User: How does a nanobody grip a site that mixes an exposed tryptophan on a helix, the edge of a strand and charged loops? The target is a glutaredoxin domain-containing protein from Bacteria division WOR-3.

Target: MTAEKVALVFQIFAKENCPTCRKAQDVLSRLGVPAQVRYVDGPRATPENVAALAWHDWVDKMPLVLVTEETGANGPAGQTEKVIQRWDGSSIADRWFTVVRDWVSTHEVPGSDSPPPASA

Starting nanobody: EVQLVESGGGLVQPGGSLRLSCAASGRTSSIIRHGWFRQAPGKGRELVASILVSTGRMYYPDSVEGRFTISRDNAKRMVYLQMNSLRAEDTAVYYCAAKLRLSPSEDYTYWGQGTQVTVSS

Here is the predicted structure of the unmutated complex.
Amino acid sequence: MTAEKVALVFQIFAKENCPTCRKAQDVLSRLGVPAQVRYVDGPRATPENVAALAWHDWVDKMPLVLVTEETGANGPAGQTEKVIQRWDGSSIADRWFTVVRDWVSTHEVPGSDSPPPASA
Amino acid sequence: EVQLVESGGGLVQPGGSLRLSCAASGRTSSIIRHGWFRQAPGKGRELVASILVSTGRMYYPDSVEGRFTISRDNAKRMVYLQMNSLRAEDTAVYYCAAKLRLSPSEDYTYWGQGTQVTVSS
């Protein structure tokens, strides 16, 4: 594990009573993709999660699933986060397992994108 | 491609007011949302205000609702944060942020270097 390595992070902004939100979590779990689940209502909600969803724009149908680069390269001052993929509840339902699997296969070689991979 | 420079921080007594300014330069036409974040020592960054460029729709967390106001002057490429009724817990470094929509699926956030606000009794 390298501190300088750019890591892709899956985030699921979710509601408590939301079958599509649970489905999204199940799909990522079945694919072995770790995801941060961020509840915006119910007993697990936090003000920080609500604010984060507001920053990433509200969606008509939950969940909002984002893939972010958690740490950027040394660039212009203040550059720290990039969203590189997003899905919402309207796009997640039926064939989303295949969509995510294919997306991950084309984006998931962390060592190939970073000069200090785990092998360096 | 976007540079953000904050100003207007300083020392203020509880109950006082400050107005922060953020000058944006570079490729500002791609900015879809502006925001102000703050970070106290040992804590994470907290969003305290944002404004959607297209509609002017604003967001504030409960901790500052009614006390802080974000605004824009598009012609001057300026974003402001009016902070009223300041409290000791508002002490933090305040950062201007801009979200750019690069494609339908990609966003990027630029940050300023920050300006210190200290509320001291």
């Amino acid at each position: 594990m390298t501190a300088e390595k750019v890591a892709l992070v899956f985030q699921i902004f979710a509601k408590e009573n939301c079958p599509t939100c649970r489905k999204a979590q199940d799909v990522l779990s079945r694919l072995g993709v770790p995801a941060q689940v961020r509840y915006v209502d119910g007993p697990r909600a936090t003000p920080e999660n609500v604010a984060a969803l507001a920053w990433h724009d509200w969606v008509d149908k939950m969940p909002l699933v984002l893939v972010t680069e958690e740490t950027g390269a040394n660039g212009p001052a203040g550059q720290t986060e990039k969203v590189i993929q997003r899905w919402d509840g309207s796009s997640i339902a039926d064939r989303w397992f295949t969509v995510v699997r294919d997306w991950v296969s084309t984006h998931e070689v962390p060592g190939s994108d970073s000069p200090p991979p785990a092998s360096a | 491609e976007v540079q953000l420079v904050e100003s207007g921080g300083g020392l203020v007594q509880p109950g006082g007011s400050l107005r922060l300014s953020c000058a944006a330069s570079g490729r500002t036409s791609s900015i879809i949302r502006h925001g102000w974040f703050r970070q106290a020592p040992g804590k994470g960054r907290e969003l305290v205000a944002s404004i959607l460029v297209s509609t002017g729709r604003m967001y504030y967390p409960d901790s500052v609702e009614g006390r802080f106001t974000i605004s824009r002057d598009n012609a001057k490429r300026m974003v402001y944060l009016q902070m009223n009724s300041l409290r000791a817990e508002d002490t933090a470094v305040y950062y201007c942020a801009a979200k750019l929509r690069l494609s339908p699926s990609e966003d990027y956030t630029y940050w300023g270097q920050g300006t210190q606000v200290t509320v001291s009794s």

Model: It has to cover greasy surface while satisfying nearby polar groups. Initially, the binder's framework and CDR loops surround target Trp55, while CDR3 hydrogen-bonds to the backbone of target Glu81, Val83 and Gln85. All structures and binding effects here are computed, not measured. Numbering is sequential along each chain, and the template is the best design so far.

User: Binder Asp107 bonds to target Val83's backbone and forms a salt bridge with Arg86; binder Thr109 bonds to target Glu81's backbone. Is binding lost with D107L+T109K?

Model: Yes, predicted binding declines sharply. No reliable pose emerges, so neither substitution can be singled out.

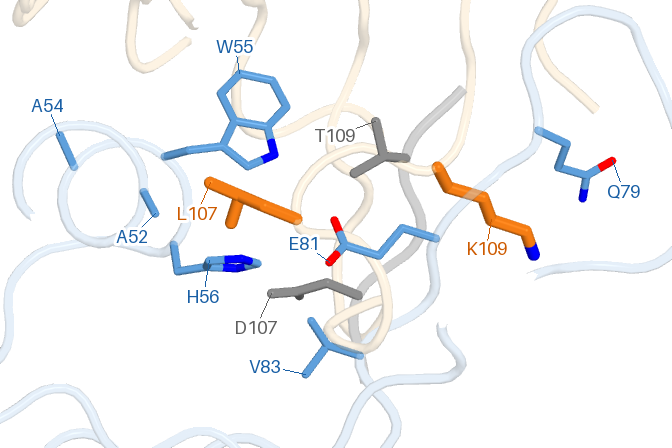
D107L+T109K laid onto the template's pose near target Trp55, Glu81 and Val83, with old side chains gray, new ones orange and target residues blue. Throughout, dashed lines are the polar contacts of just the one model drawn; the text goes by what most predictions agree on, which may be fewer bonds.

User: Binder Ser50 and Ala97 touch target Trp55. Quick sanity check on S50D+A97L+D107S: gain, loss, or wash?

Model: A predicted loss. Binder Ser107 keeps the backbone bond but not the salt bridge. Binder Asp50 and Leu97 still touch target Trp55, while binder Leu47 loses it. Charge or extra bulk beside that ring may be unwelcome.

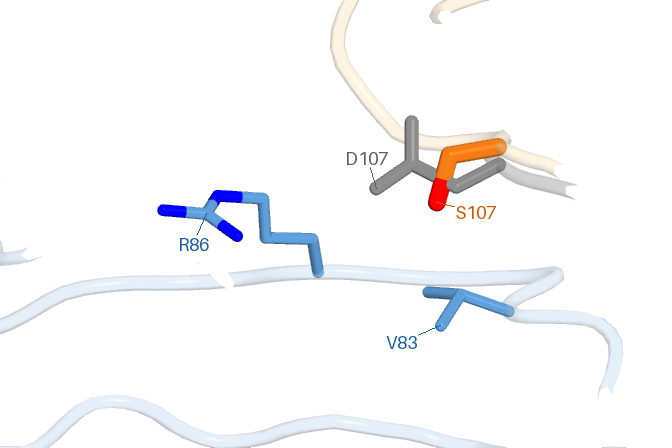
D107S beside target Val83 and Arg86.

User: Binder Tyr59 rests on target Ala51 and Ala54; binder Lys99 lies against target Trp55 and bonds to its backbone. Does Y59N+K99R strengthen or weaken the complex?

Model: It weakens it greatly in the model, leaving no dependable pose. Asparagine may cover the alanines poorly, though neither change is isolated.

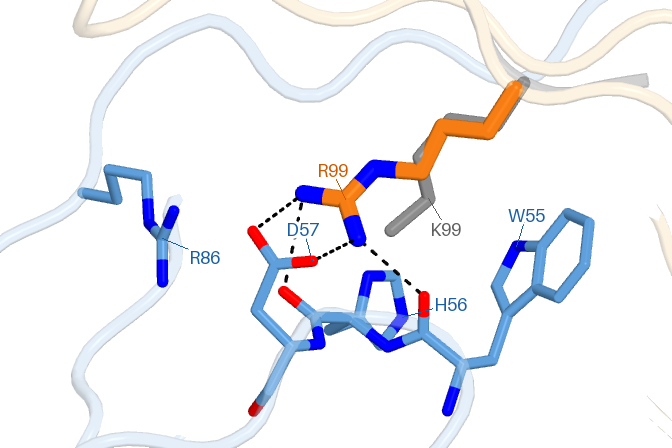
K99R near target Trp55, His56, Asp57 and Arg86.

User: Is binding lost with Y59P+D107N, replacing that same tyrosine and the salt-bridging aspartate?

Model: Yes, predicted binding falls steeply. Binder Asn107 still holds target Val83, without the salt bridge, and binder Pro59 makes no lasting contact. Proline probably uncovers the helix and may distort the binder's own strand.

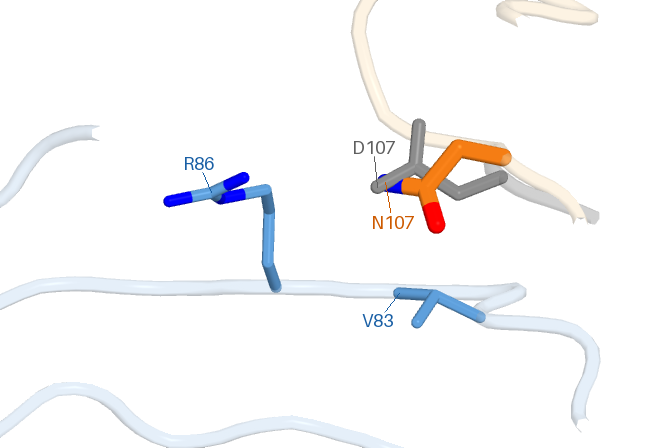
D107N beside target Val83 and Arg86.

User: Y59R+D107A changes those two again. Gain, loss, or wash?

Model: A large predicted loss, with no trustworthy pose. Arginine plausibly suits a nonpolar alanine patch poorly, but the other substitution could contribute.

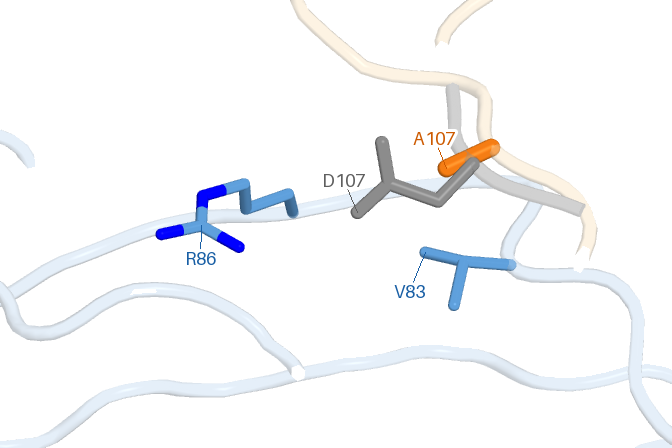
D107A near target Val83 and Arg86.

User: Binder Leu52 grazes target Asp57, and binder Tyr108 lies against target Gln79 and Lys82. Does L52N+Y108D strengthen or weaken the complex?

Model: It strengthens it, by prediction, and becomes the template. Binder Asn52 still only grazes Asp57, Asp108 touches just Lys82, and binder Thr109 loses its backbone bond to target Glu81. Aspartate may complement the lysine's charge, although no salt bridge appears and the credit may be shared.

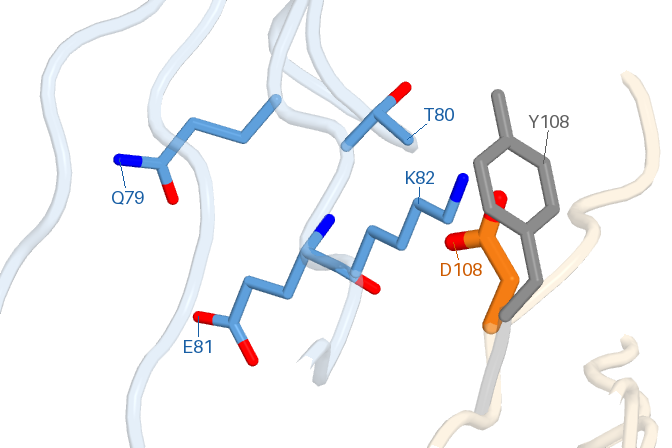
Y108D beside target Gln79, Glu81 and Lys82.

User: Binder Leu102 brushes target Lys82, and binder Asp107 still pairs with target Arg86. Is binding lost with L102M+D107E?

Model: No, predicted binding is about the same, so the template stays. Binder Glu107 preserves the aspartate's contacts, suggesting room for a longer acid. Binder Met102 has no stable contact, and Lys99 loses its bond to target Trp55's backbone.

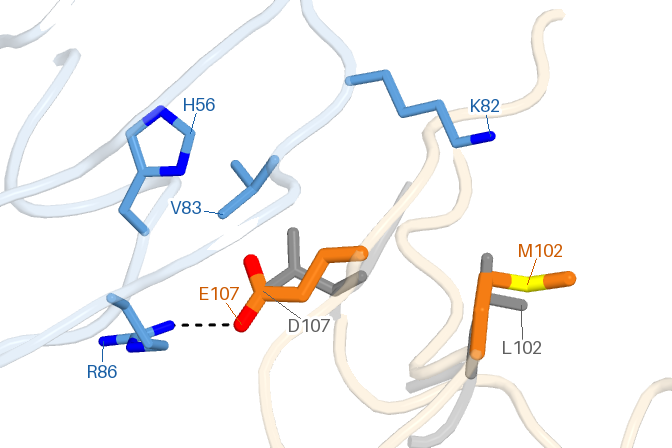
D107E and L102M near target Lys82, Val83 and Arg86.

User: Binder Asn52 skims target Asp57, and binder Ala97 touches target Trp55. Quick check on N52Q+A97V: gain, loss, or wash?

Model: A predicted wash, leaving the template unchanged. Binder Val97 still touches Trp55, while Gln52 makes no lasting contact. Binder Arg101 gains a salt bridge to target Asp57 as binder Thr109 loses Trp55, changes that may offset each other.

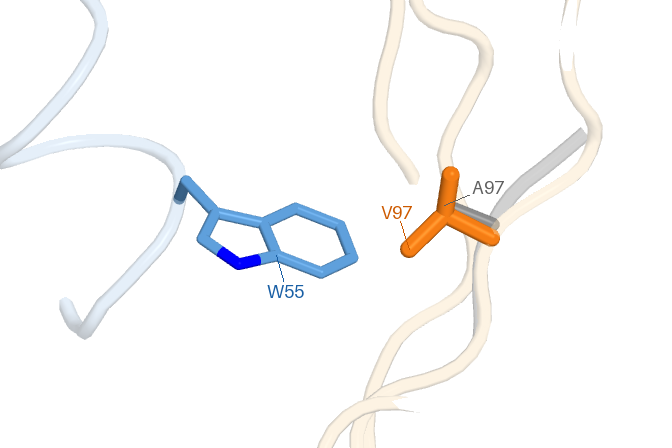
A97V against target Trp55.

User: Binder Ile32 just reaches target Asp57, Tyr59 covers the target's alanines, and Asp107 pairs with target Arg86. Does I32V+Y59Q+D107S strengthen or weaken the complex?

Model: It weakens it in the model. Binder Val32 loses contact, Gln59 only brushes target Ala54, and Ser107 gives up the salt bridge. Binder Ser105 also releases target Gln85. New salt bridges to target Asp57 apparently cannot compensate.

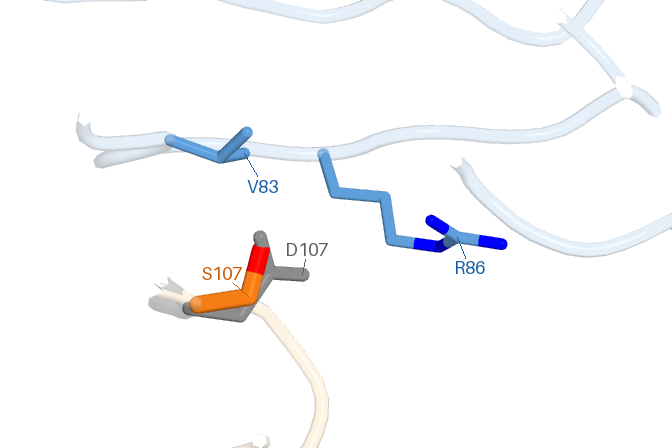
D107S near target Val83 and Arg86.

User: Binder Gly35 lies at the edge of target Trp55, and binder Ser105 pairs backbones with target Gln85. Is binding lost with G35L+S105Q?

Model: Yes, predicted binding drops heavily, and no convincing pose remains. Leucine might crowd the tryptophan's space, but that is conjecture.

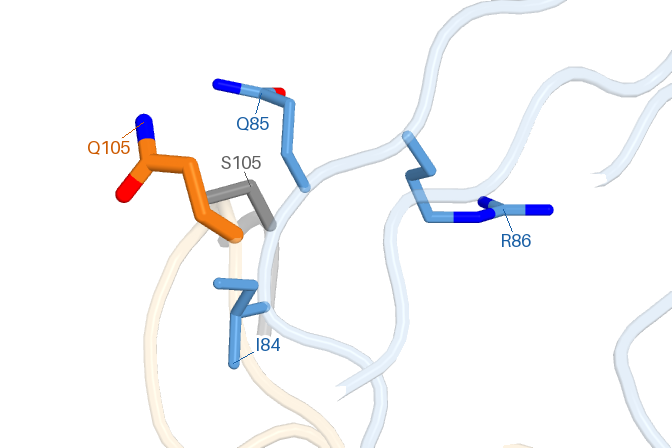
S105Q near target Ile84, Gln85 and Arg86.

User: Binder His34 grazes target Trp55, Lys99 bonds to target Trp55 and His56, and Ser105 holds target Gln85. H34E+K99R+S105T: gain, loss, or wash?

Model: A predicted gain, and the new template. Binder Arg99 keeps the Trp55 backbone bond and lies against both rings. Binder Thr105 adds a hydrogen bond to target Ile84's backbone, while binder Glu34 remains peripheral. Arginine's flat end and threonine's extra bond may both help. K99R also accompanied Y59N, which makes the tyrosine change the likelier cause of that loss.

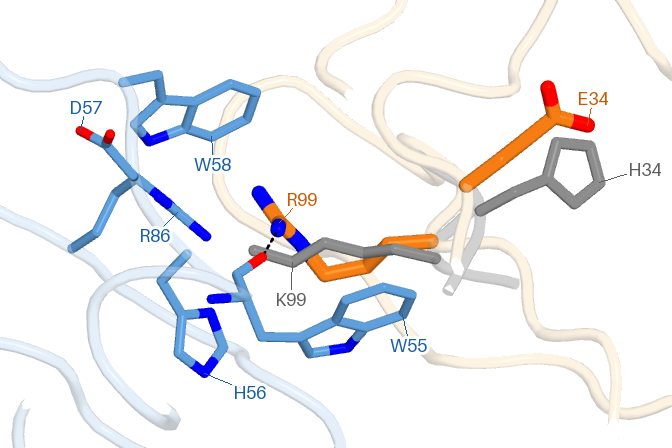
K99R and H34E near target Trp55, His56 and Asp57.

User: Binder Glu34 hardly touches target Trp55, and binder Asp108 contacts target Lys82. Does E34D+D108Y strengthen or weaken the complex?

Model: It weakens it substantially, by prediction. Both new residues keep those contacts, but binder Phe37 loses target Pro76 and Thr80, and binder Arg45 loses target Asn74. The framework seems to disengage from this loop. That fits a preference for aspartate at 108 without proving it.

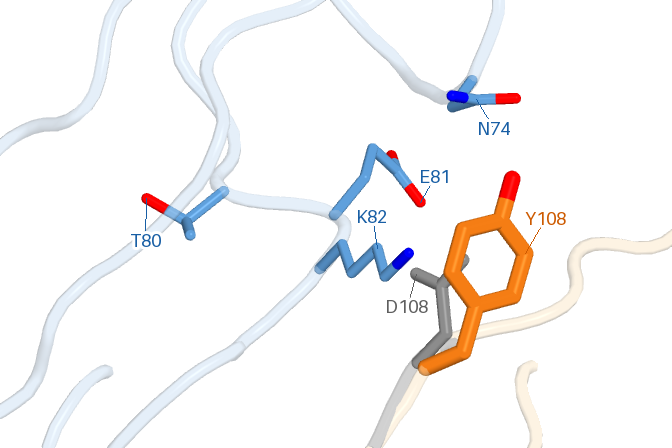
D108Y near target Asn74, Thr80 and Lys82.

User: Binder Glu106 rests on target Ile84; binder Thr109 bonds to target Trp55 and touches Thr80. Is binding lost with E106N+T109H?

Model: Yes, predicted binding declines markedly. Binder Asn106 keeps Ile84, and His109 keeps Trp55 but trades Thr80 for Glu81. The same framework contacts disappear, perhaps because the bulkier histidine displaces the target loop.

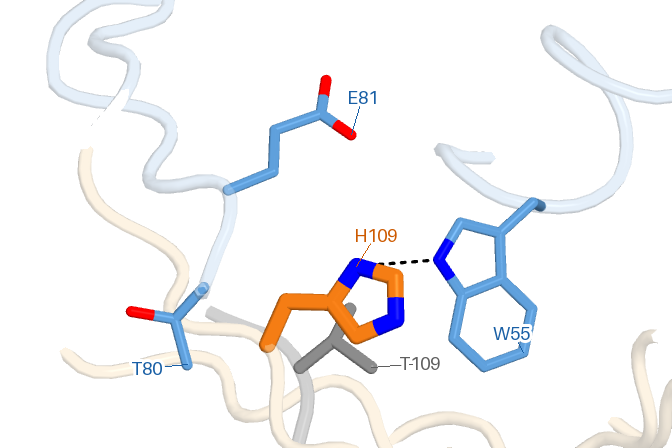
T109H beside target Trp55, Thr80 and Glu81.

User: Binder Ile32 now has no regular contact, and Asp107 still holds target Val83 and Arg86. Quick check on I32L+D107S: gain, loss, or wash?

Model: A predicted gain, carried forward as the template. Binder Leu32 makes no stable contact, and Ser107 keeps only the Val83 backbone bond. Binder Tyr59 gains target Trp58, while binder Thr105 loses its backbone pairing with target Gln85. These contacts don't readily explain the gain, but the salt bridge appears dispensable here, so earlier losses involving D107S may reflect its companions.

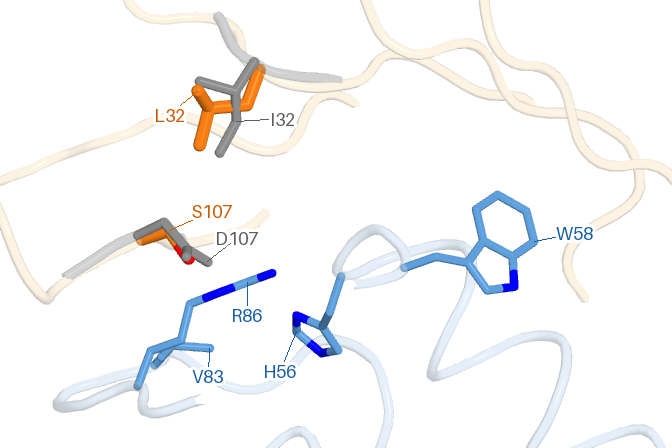
D107S and I32L near target Trp58, Val83 and Arg86.

User: Binder Tyr59 covers target Ala51, Ala54 and Trp58, Leu102 skims target Lys82, and Glu106 touches target Ile84. Does Y59S+L102V+E106M strengthen or weaken the complex?

Model: It weakens it severely in the model. The pose shifts: binder Ser59 barely reaches Ala54, Val102 loses contact, and Met106 keeps Ile84. Binder Phe37 leaves the target loop again. Serine is probably too small to replace the ring.

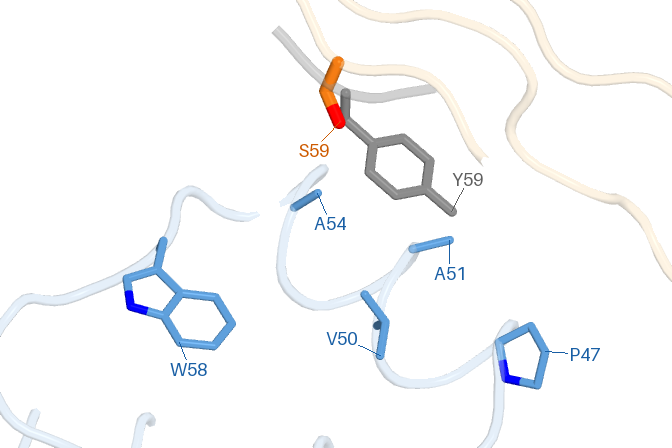
Y59S near target Ala51, Ala54 and Trp58.

User: Which design is best overall, and what does this target want?

Model: The best carries I32L+H34E+L52N+K99R+S105T+D107S+Y108D, with a confidently modelled interface and far better predicted binding than the start.

Final nanobody: EVQLVESGGGLVQPGGSLRLSCAASGRTSSILREGWFRQAPGKGRELVASINVSTGRMYYPDSVEGRFTISRDNAKRMVYLQMNSLRAEDTAVYYCAARLRLSPTESDTYWGQGTQVTVSS

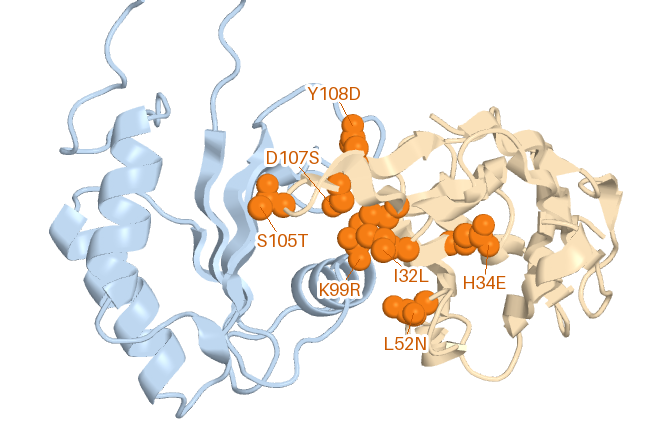
The final complex, target pale blue and binder pale orange, with side chains differing from the start as orange spheres.

Model: The predictions favor enclosing target Trp55 with nonpolar binder Phe37 and Leu47 and compact residues at 50, 97 and 109. Binder Arg33, Asn52 and Arg99 supply polar partners for target Asp57. They also favor binder Tyr59 over the helix: every design replacing it fares worse, though always with other substitutions.

Along the target's strand and adjoining loop, the favored binder residues are Thr105 and Ser107, which hydrogen-bond to the backbone, and Asp108 beside target Lys82. Binder Phe37, Arg45 and Trp111 hold the target loop from Asn74 to Thr80. The predictions argue against removing the ring at 59, adding much bulk around target Trp55, or loosening the framework's hold on that loop.